Single-residue variants of an antibody Fv modelled against a ClpS domain protein

The target is an adaptor protein ClpS core domain-containing protein from Marinilabiliales. Its site consists of a loop bearing acidic and aromatic side chains, the adjoining helical surface and two strand residues. The binder is a 231-residue antibody Fv. All structures and binding effects described here are computational predictions, and none has been measured.

Target sequence: MFGSRDIRTDKEESDVISDLLNRKTLMLINDDFHTFDFVVDALVDVCEHEPDQAEQCAYITHYKGKCDVKKGKMSTIKPMRDRLAEKGLKVNIV

Starting heavy and light chains: VH: QVQLVQSGAEVKKPGASVKVSCKGSGYNFKYSIIHWVRQAPGQRLEWIGEIFTLFAPPRYNQKFKGRVTLTVDISASTAYMELSSLRSEDTAVYYCARNIGGGGHLDIWGQGTLVTVSS VL: DVVMTQSPLSLPVTPGEPASISCRSSQSLLASNGNTYLNWYLQKPGQSPQLLIYGVSYRFSGVPDRFSGSGSGTDFTLKISRVEAEDVGVYYCMQTIEVPFTFGQGTKVEIK

Numbering is sequential along each chain and follows no antibody scheme. The target loop runs from Asn30 to Thr35, the helices present Phe36, Asp37, Val40, Glu55, Tyr59, His62 and Tyr63, and the strands supply Ile29 and Lys90. In the starting model, heavy CDR1 and CDR2 cover the helices, while heavy CDR3 and the light chain face the loop. Each trial makes one change to the parent, meaning the best design up to that point.

Trial 1. Relative to the parent, light p.Thr36Arg seems in the model to leave complex formation unaffected. Threonine at this CDR1 position only grazes target Asp32, and arginine does the same. Although the new side chain could in principle pair with the carboxylate, no salt bridge appears. The change is not kept.

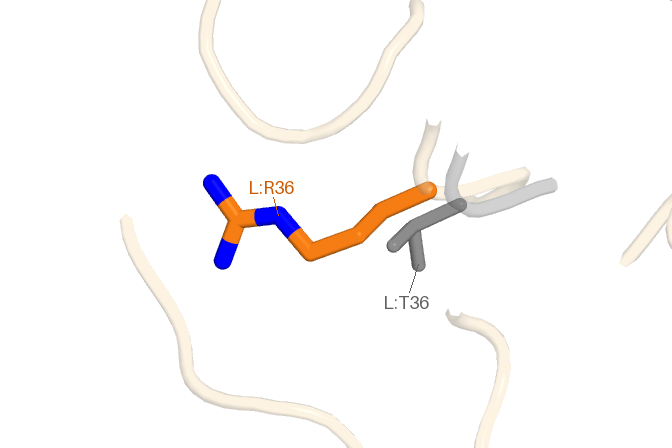
Light p.Thr36Arg, with the old side chain in gray and the new one in orange; target residues, blue in the close-ups, are too distant to be drawn here. These views use one predicted model apiece and draw its polar contacts as dashes; some don't hold up in repeat predictions, and the text doesn't count them.

Trial 2. Variant heavy p.Ser32Leu is predicted to behave as a severely compromised binder. The CDR1 serine makes marginal contact with target Phe36, and with leucine the complex cannot be placed reliably, so there are no new contacts to interpret. The position lies between heavy Tyr31 and Ile33, both of which rest on the target, and a larger side chain may disturb their arrangement. Serine stays.

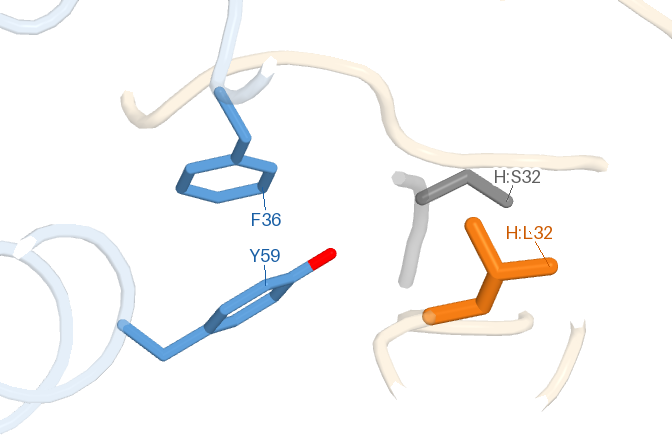
Heavy p.Ser32Leu, shown with target Phe36 and Tyr59.

Trial 3. Versus the parent, heavy p.Gly103Ile is expected to bind about equally well. The CDR3 glycine skims target Asp31 and Asp32, whereas isoleucine packs against Asp32, and the pose shifts. Target Glu55 loses its salt bridge to heavy Lys30 and its hydrogen bond to heavy Tyr31, bonding to heavy Asn28 instead. Heavy Tyr31 also leaves target Asp37 and gains contact with target Gln56 and Tyr59. These gains and losses plausibly cancel, and the parent is retained.

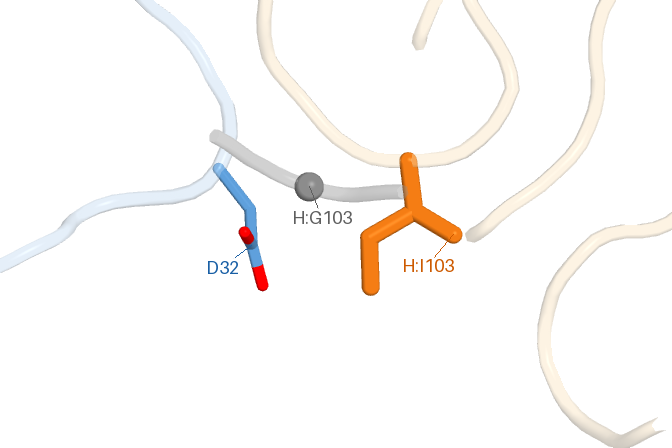
Heavy p.Gly103Ile, shown with target Asp32.

Trial 4. Under the heavy p.His105Tyr variant, interaction with the target is predicted to be essentially unaffected. Histidine at this CDR3 position lies at the fringe of target Asp32. The larger tyrosine ring also brushes target Phe33 but engages neither residue closely, which suggests a peripheral position. The change is set aside.

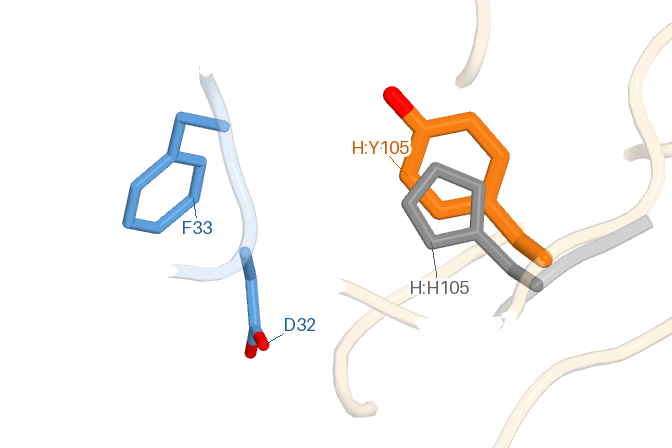
Heavy p.His105Tyr, shown with target Asp32 and Phe33.

Trial 5. With heavy p.Arg59Ile, the binder is modelled as holding the target about as firmly as the parent does. Arginine in CDR2 lies against target Tyr63, and isoleucine preserves that contact. The aromatic ring therefore appears to need only a surface to rest on here, with little dependence on the positive charge. Arginine remains.

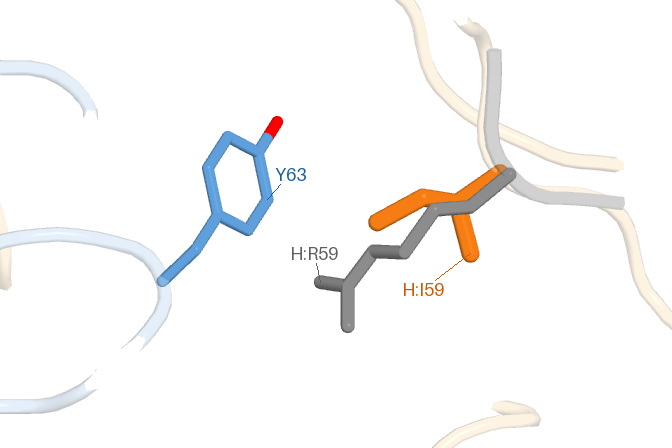
Heavy p.Arg59Ile, shown with target Tyr63.

Trial 6. For heavy p.Arg59Tyr, the computed effect on binding is close to null. Tyrosine packs against target Tyr63, as arginine and isoleucine do. Elsewhere, light Asn35 exchanges a hydrogen bond to target Lys90 for one to target Asp32. Charged, aliphatic and aromatic side chains thus seem to serve alike at this position, and the parent is unchanged.

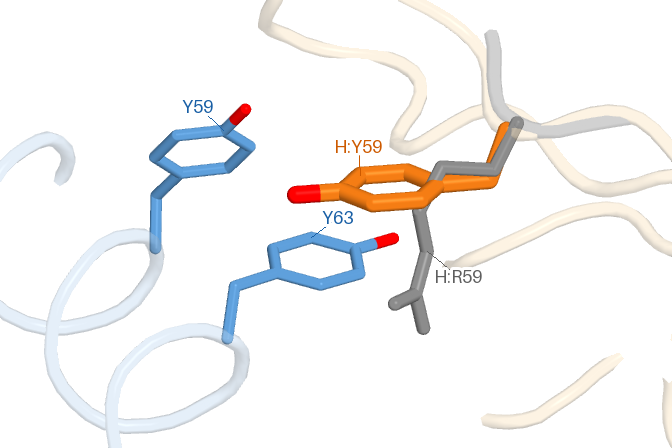
Heavy p.Arg59Tyr, shown with target Tyr59 and Tyr63.

Trial 7. Relative to the parent, heavy p.Glu50Phe is predicted to strongly disfavor complex formation. The CDR2 glutamate forms a hydrogen bond with target Tyr63, which a phenylalanine side chain cannot make. The variant yields no dependable binding geometry, leaving the cause uncertain. Loss of the bond, loss of the charge and crowding by the ring are all possible. The change is discarded.

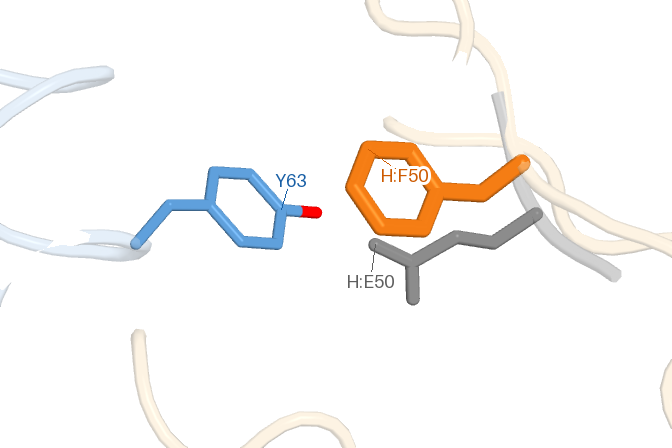
Heavy p.Glu50Phe, shown with target Tyr63.

Trial 8. Variant light p.Tyr58Glu is modelled as a binder roughly equivalent to the parent. The CDR2 tyrosine rests on target Phe33, while glutamate makes no persistent contact with the target. The hydrogen bond from the heavy Gly102 backbone to target Asn30 also disappears. The contacts do not explain why these losses are tolerated, although neither interaction appears essential. Tyrosine is retained.

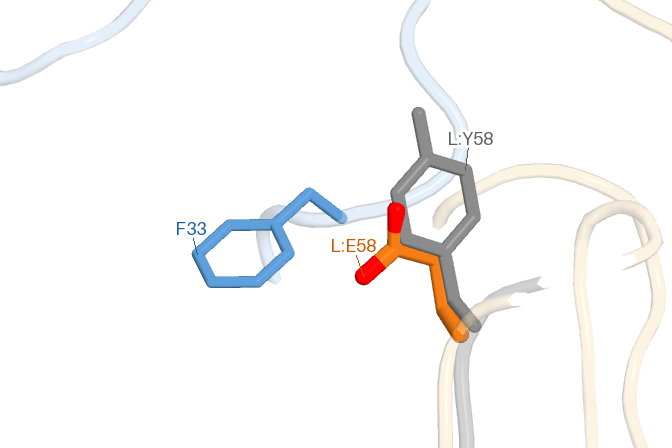
Light p.Tyr58Glu, shown with target Phe33.

Trial 9. Versus the parent, heavy p.Glu50Asp is predicted to bind about as well. Aspartate is one methylene shorter than glutamate and scarcely reaches target Tyr63, so the hydrogen bond is lost without evident cost. The large penalty for phenylalanine in trial 7 is therefore more likely to reflect its bulk or the removal of an acidic group. Glutamate stays.

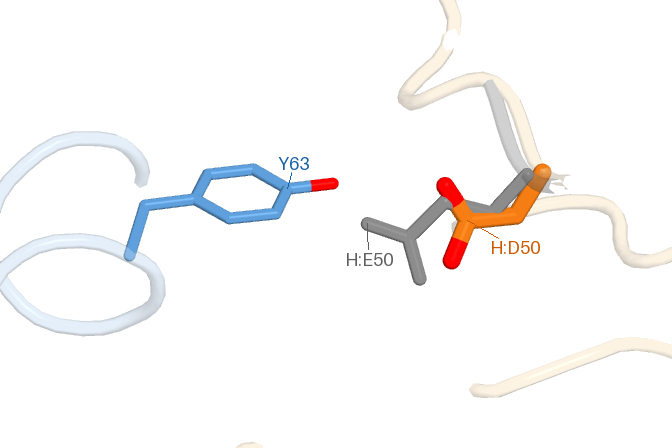
Heavy p.Glu50Asp, shown with target Tyr63.

Trial 10. Under the heavy p.Ile100Leu variant, interaction with the target is expected to be largely unaffected. Both isomers at this CDR3 position pack against target Thr35 and form a main-chain hydrogen bond with the backbone of target Phe36. Two bonds lapse elsewhere, from heavy Gly102 to target Asn30 and from light Asn35 to target Lys90. Similar size and hydrophobicity probably preserve the local fit. The change is not adopted.

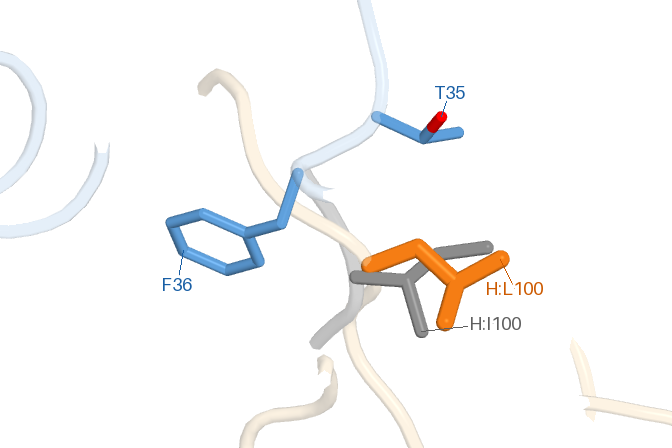
Heavy p.Ile100Leu, shown with target Thr35 and Phe36.

Trial 11. With heavy p.Gly101Ser, the binder is predicted to hold the target more firmly. The CDR3 glycine has only glancing contact with target His34, Thr35, Phe36 and His62, whereas serine hydrogen-bonds to the backbone of target Asp32. That aspartate also gains a hydrogen bond from light Asn35 and packing from light Tyr37, while the same two bonds as in trial 10 are lost. The small hydroxyl side chain plausibly anchors the target loop against both chains. This variant becomes the parent.

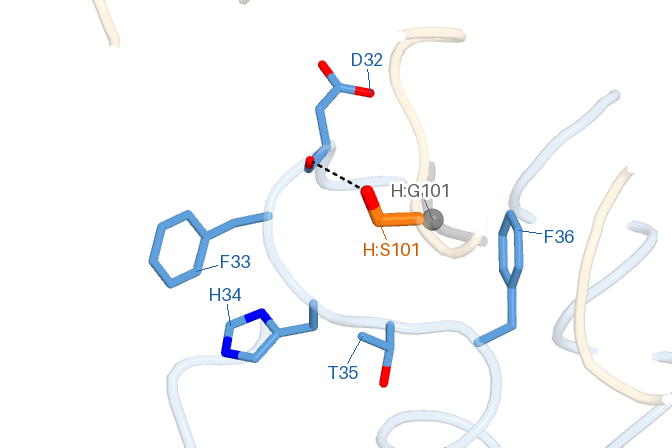
Heavy p.Gly101Ser, shown with target Asp32, Phe33, His34, Thr35 and Phe36.

Trial 12. For heavy p.Ile100Tyr, the computed effect on binding is unfavorable. Tyrosine keeps the contacts that isoleucine makes with target Thr35 and Phe36, and adds packing and a hydrogen bond to target Asp37. Heavy Gly102 regains its bond to target Asn30, but light Tyr37 loses both its hydrogen bond and its packing with target Asp32. Since leucine is tolerated in the earlier parent, the larger ring may unsettle the fit around target Asp32 enough to outweigh the added contacts. Isoleucine stays.

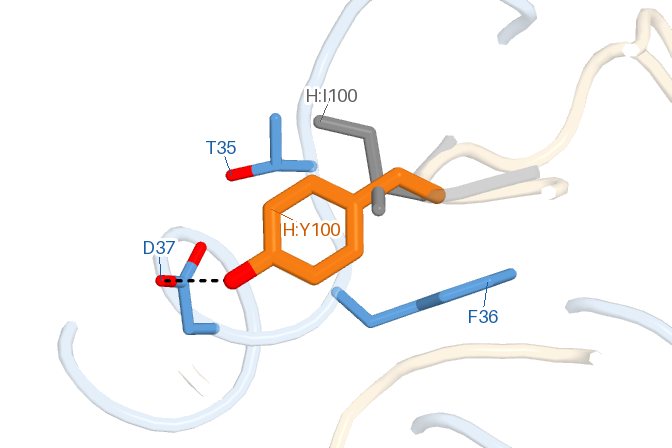
Heavy p.Ile100Tyr, shown with target Thr35, Phe36 and Asp37.

Trial 13. Relative to the parent, heavy p.Asn99Phe seems in the prediction to disfavor complex formation sharply. The CDR3 asparagine hardly contacts target Phe36, yet no trustworthy model of the complex emerges once it is replaced. Direct contacts do not account for so large an effect. Asparagine may support the shape of CDR3, or occupy a space too small for a phenyl ring. The parent is kept.

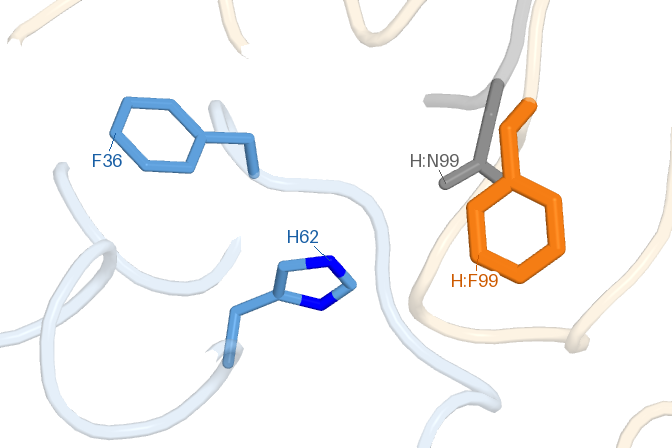
Heavy p.Asn99Phe, shown with target Phe36 and His62.

Trial 14. Variant heavy p.Ser101Asn is expected to behave as a weaker binder than the parent. The serine hydrogen bond to the backbone of target Asp32 gives way to an asparagine bond to the backbone of target Phe33. Taken with the glycine comparison, this suggests that the reach of the polar group matters, and that the longer amide suits this part of the loop less well than a hydroxyl. Serine is carried forward.

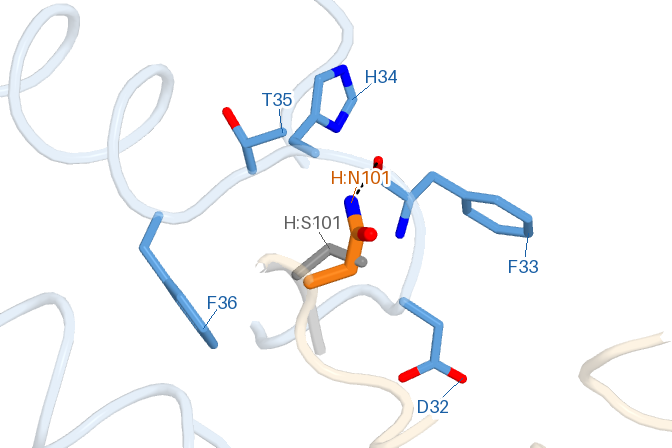
Heavy p.Ser101Asn, shown with target Asp32, Phe33, His34, Thr35 and Phe36.

Trial 15. Versus the parent, heavy p.Pro57Phe is computed to bind about equally well. The CDR2 proline just reaches target Tyr59, and phenylalanine packs against it. Heavy Gly102 gains hydrogen bonds to target Asn30 and Asp31, and light Asn35 gains one to the target Asn30 backbone. However, heavy Tyr31 leaves target Phe36, and light Asn35 and Tyr37 lose their bonds to target Asp32. The exchanges appear to balance, and proline remains.

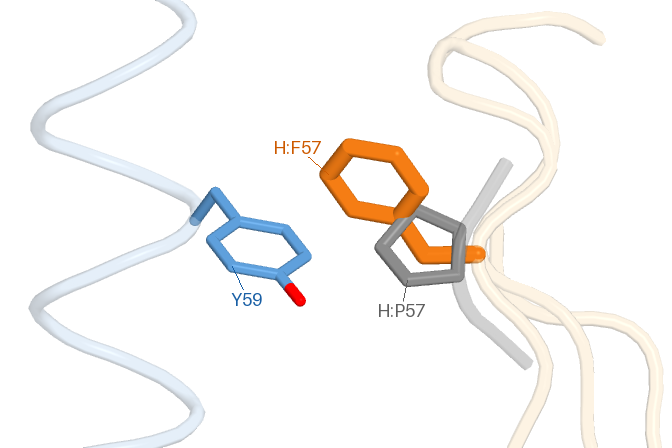
Heavy p.Pro57Phe, shown with target Tyr59.

Trial 16. Under the light p.Tyr37Arg variant, interaction with the target is predicted to be favored. The CDR1 tyrosine packs against target Asp32 and hydrogen-bonds to it, whereas arginine forms a salt bridge with it. Nearby, light Asn33 gains a bond to the target Asn30 backbone, and light Asn35 switches from hydrogen bonding to packing with target Asp32. Charge complementarity with the acidic loop is the likely benefit, and the contrast with trial 1 suggests that the arginine must be placed where it can pair. The change is kept.

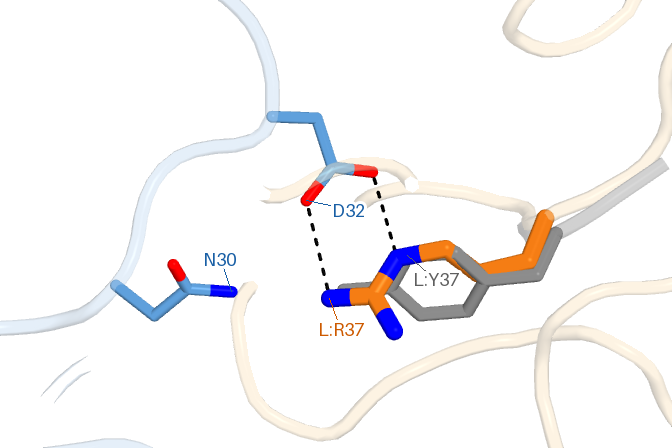
Light p.Tyr37Arg, shown with target Asn30 and Asp32.

The best design overall combines heavy p.Gly101Ser with light p.Tyr37Arg. It is predicted to bind far better than the starting design, and its interface is modelled with moderate confidence.

Final heavy and light chains: VH: QVQLVQSGAEVKKPGASVKVSCKGSGYNFKYSIIHWVRQAPGQRLEWIGEIFTLFAPPRYNQKFKGRVTLTVDISASTAYMELSSLRSEDTAVYYCARNISGGGHLDIWGQGTLVTVSS VL: DVVMTQSPLSLPVTPGEPASISCRSSQSLLASNGNTRLNWYLQKPGQSPQLLIYGVSYRFSGVPDRFSGSGSGTDFTLKISRVEAEDVGVYYCMQTIEVPFTFGQGTKVEIK

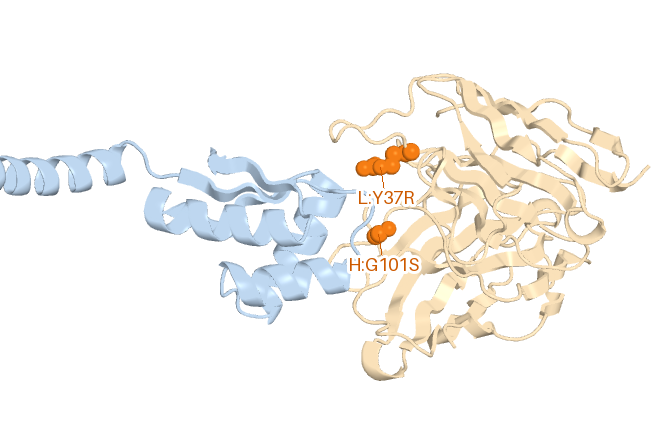
The whole final complex, with the target in pale blue, the binder in pale orange and the side chains that differ from the start as orange spheres.

The predictions favor a binder that engages target Asp32 through both its backbone and its carboxylate, using a small hydroxyl side chain at heavy 101 and an arginine at light 37. In the final model, the heavy Gly103 backbone and light Asn33 and Asn35 also meet this aspartate. A branched aliphatic residue at heavy 100 suits the neighboring target Thr35. On the helices, heavy Lys30 and Tyr31 engage target Glu55, while heavy Ile33 and Phe52 cover the aromatic patch around target Phe36 and His62, although no trial tests these four binder positions directly. Near target Tyr63, either acidic residue serves at heavy 50, and heavy 59 accepts varied side chains.

The predictions most strongly disfavor bulky hydrophobic replacements for the polar residues at heavy 32, 50 and 99, even where direct contact with the target is slight. They also argue against tyrosine at heavy 100 and asparagine at heavy 101. Extra packing at heavy 57 or 103 brings no net predicted gain, whereas both favored changes place a matching polar or charged group against target Asp32.